Binder design against an HNH endonuclease from Devosia

Target sequence: MASANGDGFGDNPQGGFATGASLDVYEAIYRLVMTAYGYRCALTGEQFAPDTGLVHPHLEVVAIRPREAGGPLAIDNYLALEEHAARAFRFGHFVVEDDYRVVIRNPGAFHAGLRPHADGRLLVPAEQLFRPNPAYLAFHRAMPPGT

Starting binder: DDDDDEDDEDEKELKKIVIKLFKLIVKYFEKSGEPPDELLSKFEKAIKNNDGNLSDILFYLIEILEKIMQ

Structure prediction before any mutation:
Amino acid sequence: MASANGDGFGDNPQGGFATGASLDVYEAIYRLVMTAYGYRCALTGEQFAPDTGLVHPHLEVVAIRPREAGGPLAIDNYLALEEHAARAFRFGHFVVEDDYRVVIRNPGAFHAGLRPHADGRLLVPAEQLFRPNPAYLAFHRAMPPGT
Amino acid sequence: DDDDDEDDEDEKELKKIVIKLFKLIVKYFEKSGEPPDELLSKFEKAIKNNDGNLSDILFYLIEILEKIMQ
């Protein structure tokens, strides 16, 4: 059951590397990322109602460079993505360029209702502190596809 | 190597987040023309002590930021 393990995040490798302080960091990142993105999917632009917990029913906080690949617990290493966009991102079916342009690599693997925003760019926060770091985006583009 | 063994790596990351949030919040308050001297003093004291107050300060700053960015 997804709610039993790693609630609130799209990847859950933290258990092997984390301490009690790591849980506070994950909660902080969840709240900061959701706030920075306005509860809005960065790929589609669809906005959802704020939740009262750390597990949103429609949005995921997704690591750009996963923890198991050395990704830091840094605010600029995370995106807010709706469930189908999150899956597509993790499997490398789309990637993001340094200027936040979205490159779709495998449109046939997209869920049928997944509609990237029409301007072809990731919808990133206005504050630079929260914007995806190009180094992590480059790492994600270089990851083997999920085949 | 990557954990430095002497310091909790997650605690170091937590401190970095707190400092960045504090600077962002101060930036927002500076536009009001009344910088929060008490907040600055309280923040610096909490960071120096590196005790259980760090987590309390972190979530206090997050709540402020959530209200500012609504």

All structures here were computed, and every outcome was judged from those models rather than measured.

Step 1. The binder replacements Asp8Ser, Leu24Ser and Tyr28Val gave a large loss of predicted affinity against the starting design, which remained the baseline. The variant could not be placed reliably on the target. Of these three residues in the first helix, only Leu24 had made steady contact, lying against the target's Glu127 and Phe130. A small, polar serine would cover little of that surface, making it the likeliest cause.

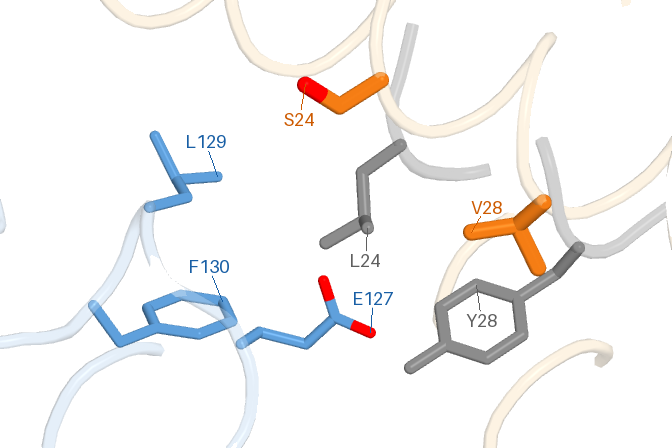
Leu24Ser and Tyr28Val, overlaid on the earlier pose near target Glu127, Leu129 and Phe130, with old side chains gray, new ones orange and target residues blue. Here and below, any dashes link polar atoms that lie close in one sampled model; the discussion ignores those that don't recur across predictions.

Step 2. The Ile17Met, Lys20Arg and Phe59Leu variant was predicted to keep about the same affinity, and the baseline stood. Met17 lay against target Leu32 instead of Ile75, Arg20 kept the contact with target Leu129, and Leu59, in the third helix, still covered target Asp24, Glu27 and Ala28. Binder Ser55 lost its hydrogen bond to Asp24, and binder Asp56 came near that like charge. Each replacement preserved its side chain's general character, which may explain the tolerance.

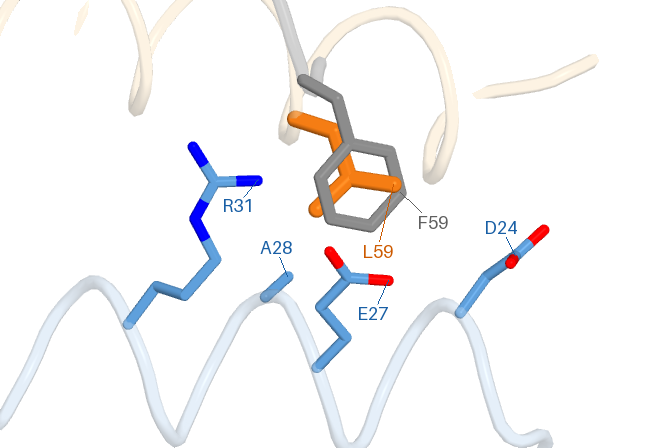
Phe59Leu beside target Asp24, Glu27, Ala28 and Arg31.

Step 3. With Asp8Pro, Leu21Glu and Leu24Glu in place, the binder was modelled as binding far worse, and the baseline was kept. No dependable complex emerged. Leu21 had rested on target Leu32, and Leu24 on target Glu127 and Phe130. Glutamates there would bring charge against nonpolar side chains and, at 24, close to another acid. Proline might also have disturbed the helix.

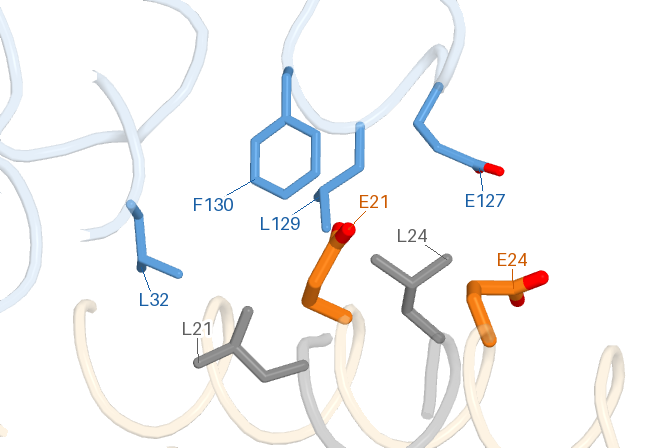
Leu21Glu and Leu24Glu, overlaid on the earlier pose near target Leu32, Glu127, Leu129 and Phe130.

Step 4. With Asp10Tyr, the binder was expected to bind more avidly, and this became the baseline. Asp10 had hydrogen-bonded to target Ser22, whereas the tyrosine lay against the target's loop residues Arg67 and Leu73. Binder Glu6 and Glu13 gained salt bridges to Arg67 and binder Ile17 reached Leu73, although Ser55 lost its bond to target Asp24. The ring's broad surface probably helped seat the first helix against this loop.

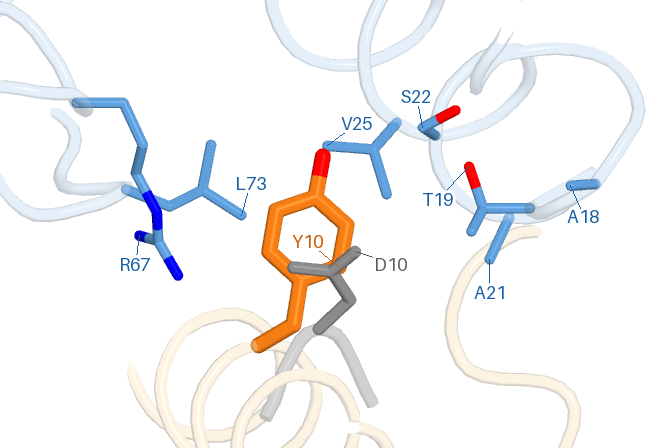
Asp10Tyr among target residues including Ser22, Arg67 and Leu73.

Step 5. Tyr10Ala, Leu14Val and Phe59Leu brought a steep fall in predicted affinity and were dropped. The model found no convincing arrangement for the pair. All three shrank contacting side chains: Tyr10 had touched target Arg67 and Leu73, Leu14 target Val25 and Leu73, and Phe59 target Glu27, Ala28 and Arg31. Since Phe59Leu had been tolerated in step 2, thinner packing around Leu73 seemed the likelier cause.

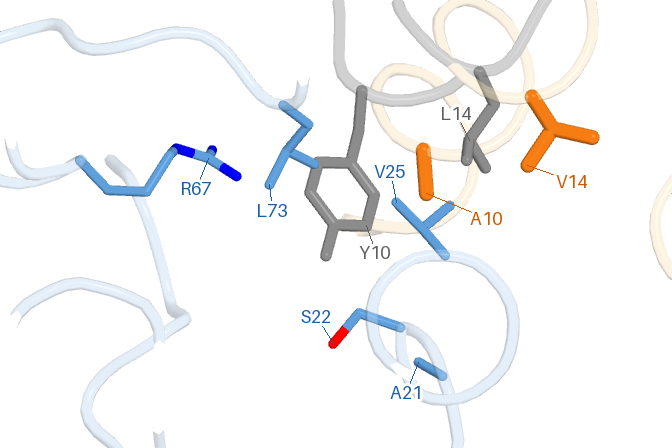
Tyr10Ala and Leu14Val near target Val25, Arg67 and Leu73.

Step 6. The Lys20Trp variant was predicted to lose much of its affinity and was discarded. This replacement alone left the binder without a well-defined position on the target. Lys20 had lain against target Leu129, as arginine had in step 2. The site may suit a long, flexible, positively charged side chain better than a rigid double ring.

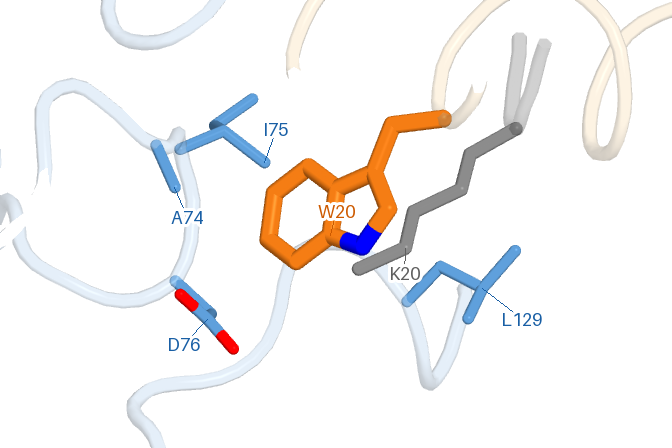
Lys20Trp near target Ala74, Ile75, Asp76 and Leu129.

Step 7. With Glu6Leu, Leu24Phe and Glu63Asp in place, the binder was modelled as binding better, and all three entered the baseline. Leu6 gave up the salt bridge to target Arg67 and made no lasting contact. Phe24 met the same target residues as the leucine, Glu127, Leu129 and Phe130, perhaps covering them more fully. Asp63 formed a salt bridge with target Arg31, which the glutamate had only grazed, and binder Leu65 gained contact with target Thr35. The gain could not be assigned to any one replacement.

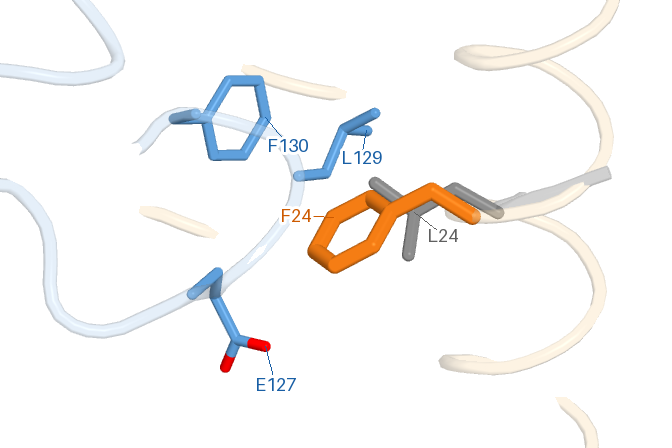
Leu24Phe beside target Glu127, Leu129 and Phe130.

Step 8. With Tyr10Trp, Ile62Phe and Met69Leu, the binder was expected to bind far less avidly, so the baseline stayed. Trp10 added target Ala18, Val25 and Arg67 to the tyrosine's Ala21 and Leu73, and Leu69 added target Ala36 to Thr35 and Phe130. Phe62 kept target Arg31 and Leu32 but lost Ala28. Binder Glu13, Phe59 and Leu65 lost contact with target Pro72, Asp24 and Thr35, respectively. The larger rings may have shifted the helices, though the contacts did not clearly explain so large a drop.

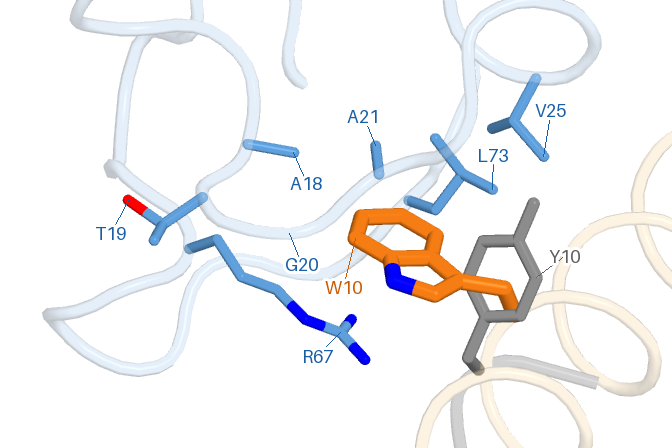
Tyr10Trp among target residues including Ala18, Ala21, Val25, Arg67 and Leu73.

Step 9. Leu14Tyr, Leu58Phe and Asp63Ser left predicted affinity about level and were not adopted. Tyr14 added target Ala28 to Val25 and Leu73, while Phe58 extended from Ala28 to target Ile29 and Leu32. Ser63 lost the salt bridge to target Arg31. Elsewhere, binder Ser55 and Met69 gained contacts, but binder Leu21 lost target Ile75 and Phe130, and Phe59 lost target Asp24. Both rings were accommodated, and their extra packing may have offset the losses.

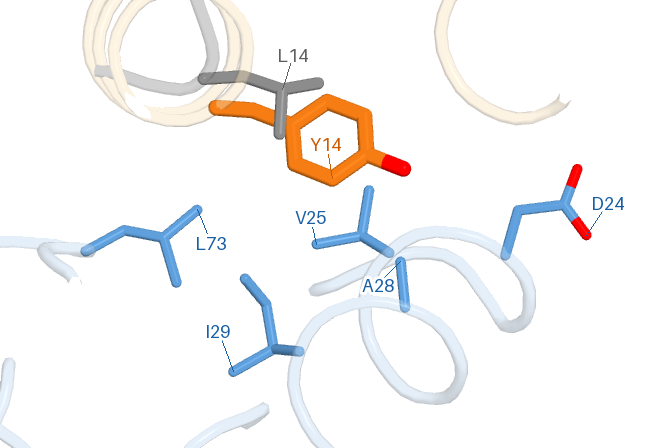
Leu14Tyr beside target Val25, Ala28, Ile29 and Leu73.

Step 10. The Ile17Tyr, Phe59Ile and Met69Gln variant was predicted to lose affinity sharply and was set aside, with no trustworthy complex to inspect. Ile17 had nestled against target Leu73, Ala74 and Ile75, where tyrosine might be too bulky. Phe59 had spanned target Asp24, Glu27, Ala28 and Arg31, and Met69 had met target Thr35 and Phe130. A shorter side chain at 59 or a polar one at 69 could also have contributed.

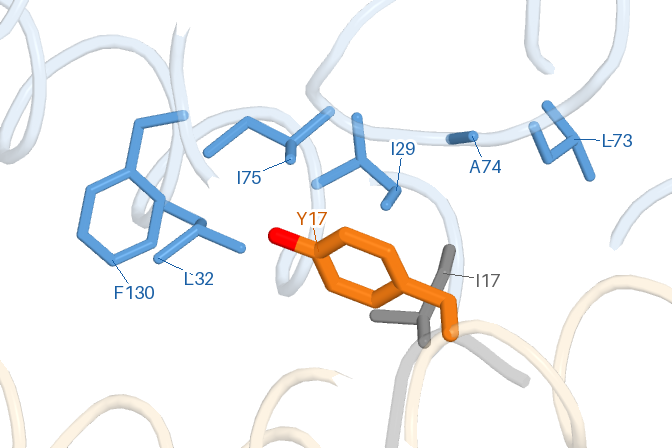
Ile17Tyr near target residues including Leu73, Ala74 and Ile75.

Step 11. With Asp7Thr, Lys27Glu and Ile62Val in place, the binder was modelled as binding better, and this became the baseline. Positions 7 and 27 made no steady contact before or after; Lys27 had already lost its initial salt bridge to target Glu127. Val62 kept target Arg31 and Leu32 but no longer touched Ala28. A smaller side chain might let the helices settle more comfortably, but the contacts did not account for the gain.

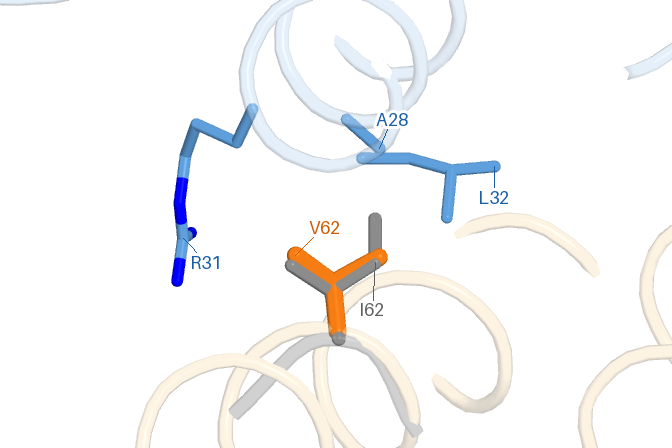
Ile62Val beside target Ala28, Arg31 and Leu32.

Step 12. With Leu21Glu, Val62Met and Asp63Leu, the binder was expected to bind much less avidly, and the baseline held. Its placement on the target became uncertain. Leu21 and Val62 had both touched target Leu32, and Asp63 had paired with target Arg31. Losing that salt bridge had been tolerated in step 9, so suspicion fell more on the charge at 21, as in step 3, or on crowding by methionine.

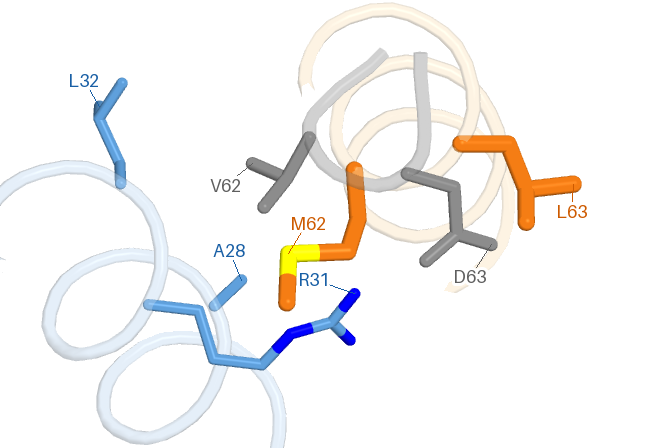
Val62Met and Asp63Leu, overlaid on the earlier pose near target Ala28, Arg31 and Leu32.

Step 13. Ile17Asn, Asp63Asn and Leu65Ala produced a large loss of predicted affinity and were rejected. Asn17 traded packing against target Ile29, Leu73, Ala74 and Ile75 for hydrogen bonds to the backbone of Leu73 and Ile75. Asn63 held target Arg31 by a hydrogen bond instead of a salt bridge. Ala65 only brushed target Leu32, where leucine had covered Thr35 and Phe130. The new contacts, including a salt bridge from binder Lys20 to target Asp76, apparently could not make up for the lost nonpolar packing.

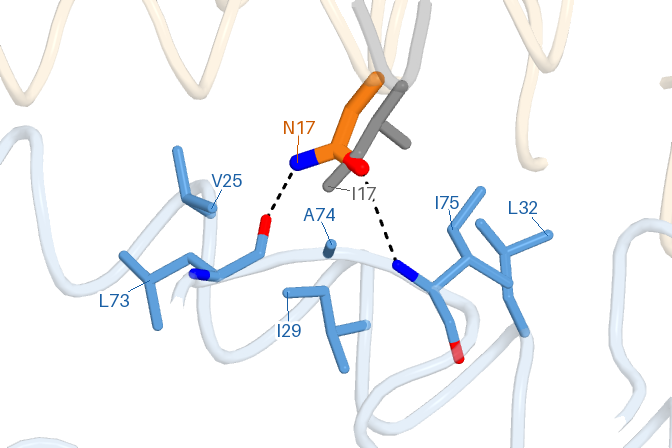
Ile17Asn beside target Ile29, Leu73, Ala74 and Ile75.

Step 14. The Leu65Arg variant was predicted to lose a great deal of affinity and was not kept. This single replacement left no credible binding arrangement. Leu65 had sat against target Thr35 and Phe130. Arginine would put a long, charged side chain into that largely nonpolar spot, near target Arg31, and probably suited it in neither shape nor charge.

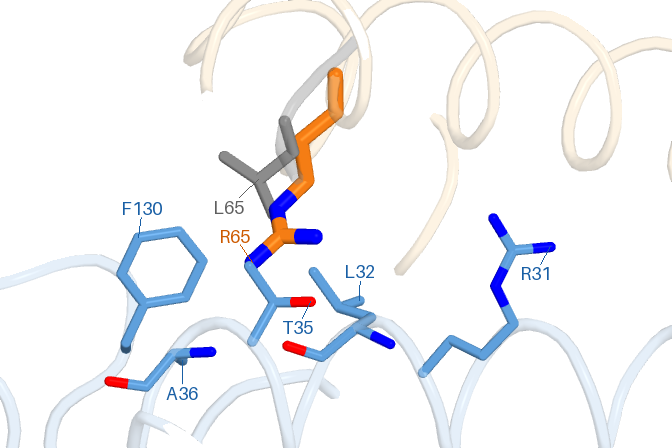
Leu65Arg, overlaid on the earlier pose near target Arg31, Leu32, Thr35, Ala36 and Phe130.

Step 15. With Asp2Pro in place, the binder was modelled as binding about the same, and the baseline was unchanged. Neither residue made steady contact with the target. Proline tends to disrupt the middle of a helix, but this close to the start it probably cost little.

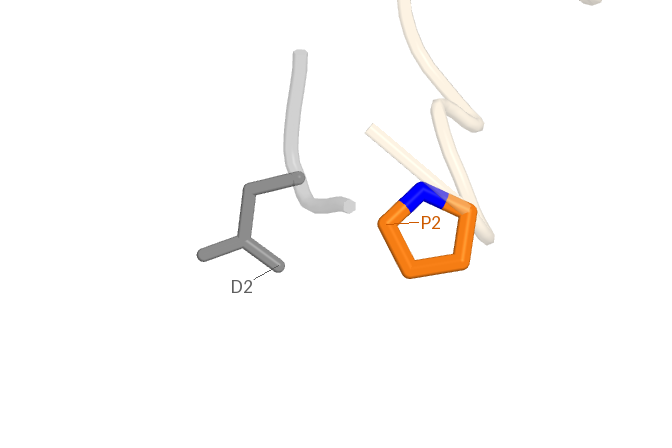
Asp2Pro, with the old binder overlaid on the new pose and no target residue near enough to draw.

Step 16. With Leu14Ile, Leu21Val and Leu65Phe, the binder was expected to bind less avidly, and the baseline was retained. Ile14 kept target Val25 but lost Leu73, and Val21 still touched target Leu32. Phe65 added Leu32 and Ala36 to its target partners Thr35 and Phe130. Despite small gains elsewhere, binder Phe24 lost target Leu129 and Phe130, and binder Met69 also lost Phe130. The new ring may have displaced its neighbours from that patch.

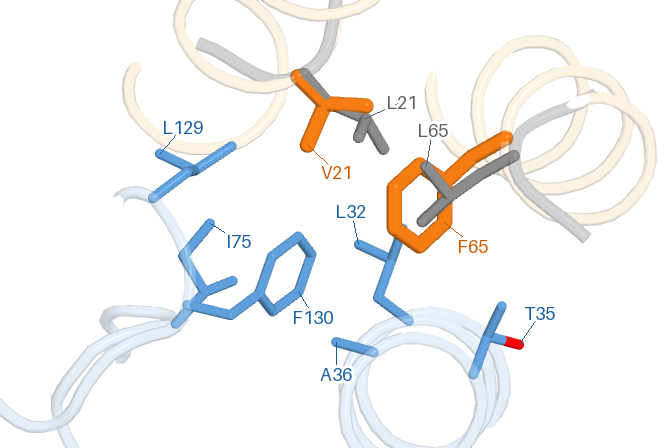
Leu65Phe and Leu21Val near target Leu32, Thr35, Ala36, Leu129 and Phe130.

Step 17. Glu9Lys, Glu13Leu and Leu65Ile lowered predicted affinity and were not carried forward. Lys9 lost a marginal contact with target Arg67. Glu13 had formed a salt bridge with Arg67, touched target Pro72 and Leu73, and hydrogen-bonded to the Leu73 backbone; leucine only lay against Val25 and Leu73. Ile65 met target Leu32 instead of Thr35 and Phe130. Binder Tyr10, Ser55 and Leu58 gained contacts, but Ile17 lost target Leu73, Ala74 and Ile75, suggesting that Glu13 had helped hold the helix against that loop.

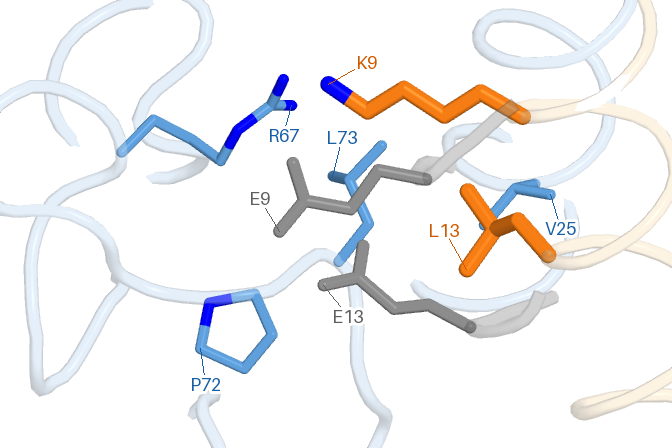
Glu13Leu and Glu9Lys near target Val25, Arg67, Pro72 and Leu73.

Step 18. The Tyr10Gln, Leu21Glu and Phe59Tyr variant was predicted to lose affinity heavily, and the baseline stood. The modelled complex was too uncertain to read. Glutamine removed the ring that had met target Ala21 and Leu73, and tyrosine added a hydroxyl where Phe59 had covered target Asp24, Glu27 and Ala28. Glutamate again replaced the leucine facing target Leu32. It had accompanied a large loss each time, though it was never tested alone.

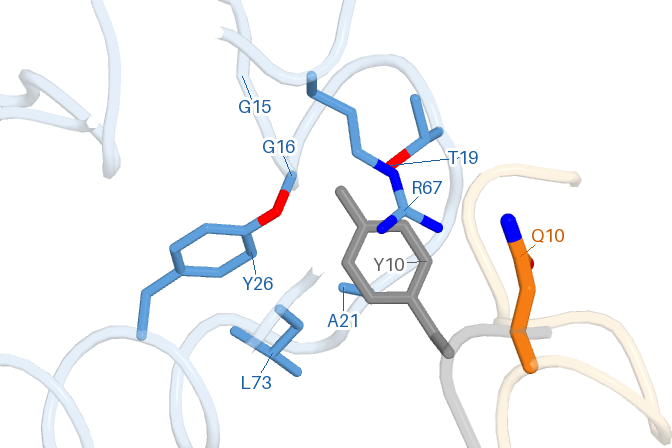
Tyr10Gln, overlaid on the earlier pose near target residues including Ala21, Arg67 and Leu73.

The best design was the baseline from step 11, carrying Glu6Leu, Asp7Thr, Asp10Tyr, Leu24Phe, Lys27Glu, Ile62Val and Glu63Asp. Its interface was modelled with confidence, and its predicted binding was far better than that of the starting design.

Final binder: DDDDDLTDEYEKELKKIVIKLFKFIVEYFEKSGEPPDELLSKFEKAIKNNDGNLSDILFYLVDILEKIMQ

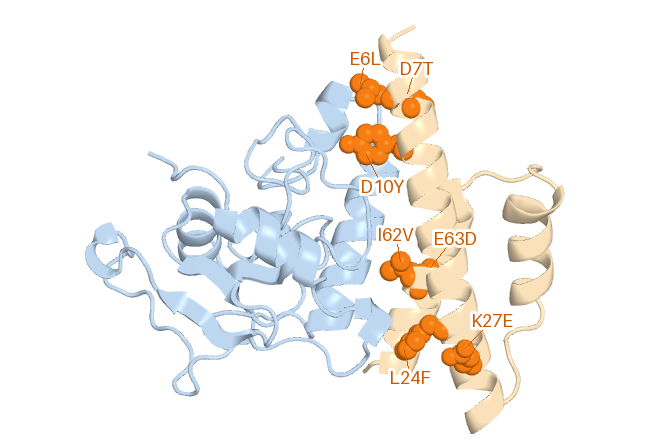
The whole final complex, with the target pale blue, the binder pale orange and side chains that differ from the start shown as orange spheres.

For this target, the predictions favored a largely nonpolar face on the binder's first and third helices, with acidic residues reaching two target arginines. On the first helix, they favored tyrosine at 10, the only gain traced to a single replacement, with Leu14 and Ile17 completing the packing around target Val25, Ile29 and Leu73 to Ile75. Leu21 covered target Leu32, while Phe24 and a flexible, basic residue at 20 met the patch around target Leu129 and Phe130.

On the third helix, they favored nonpolar residues at 58 and 59 over target Ala28, a compact one at 62 against Arg31 and Leu32, and Leu65 and Met69 against Thr35 and Phe130. Binder Glu13 paired with target Arg67, and binder Asp63 and Glu66 with target Arg31, although the bridge from 63 appeared dispensable.

The predictions most directly disfavored tryptophan at 20 and arginine at 65. Combined replacements also argued against polar or charged residues at 17, 21 and 24, long or bulky ones at 62, and exchanging Tyr10 or Leu65. Extra contacts at one position were often accompanied by losses at others, so the models favored side chains that fitted without disturbing their neighbours.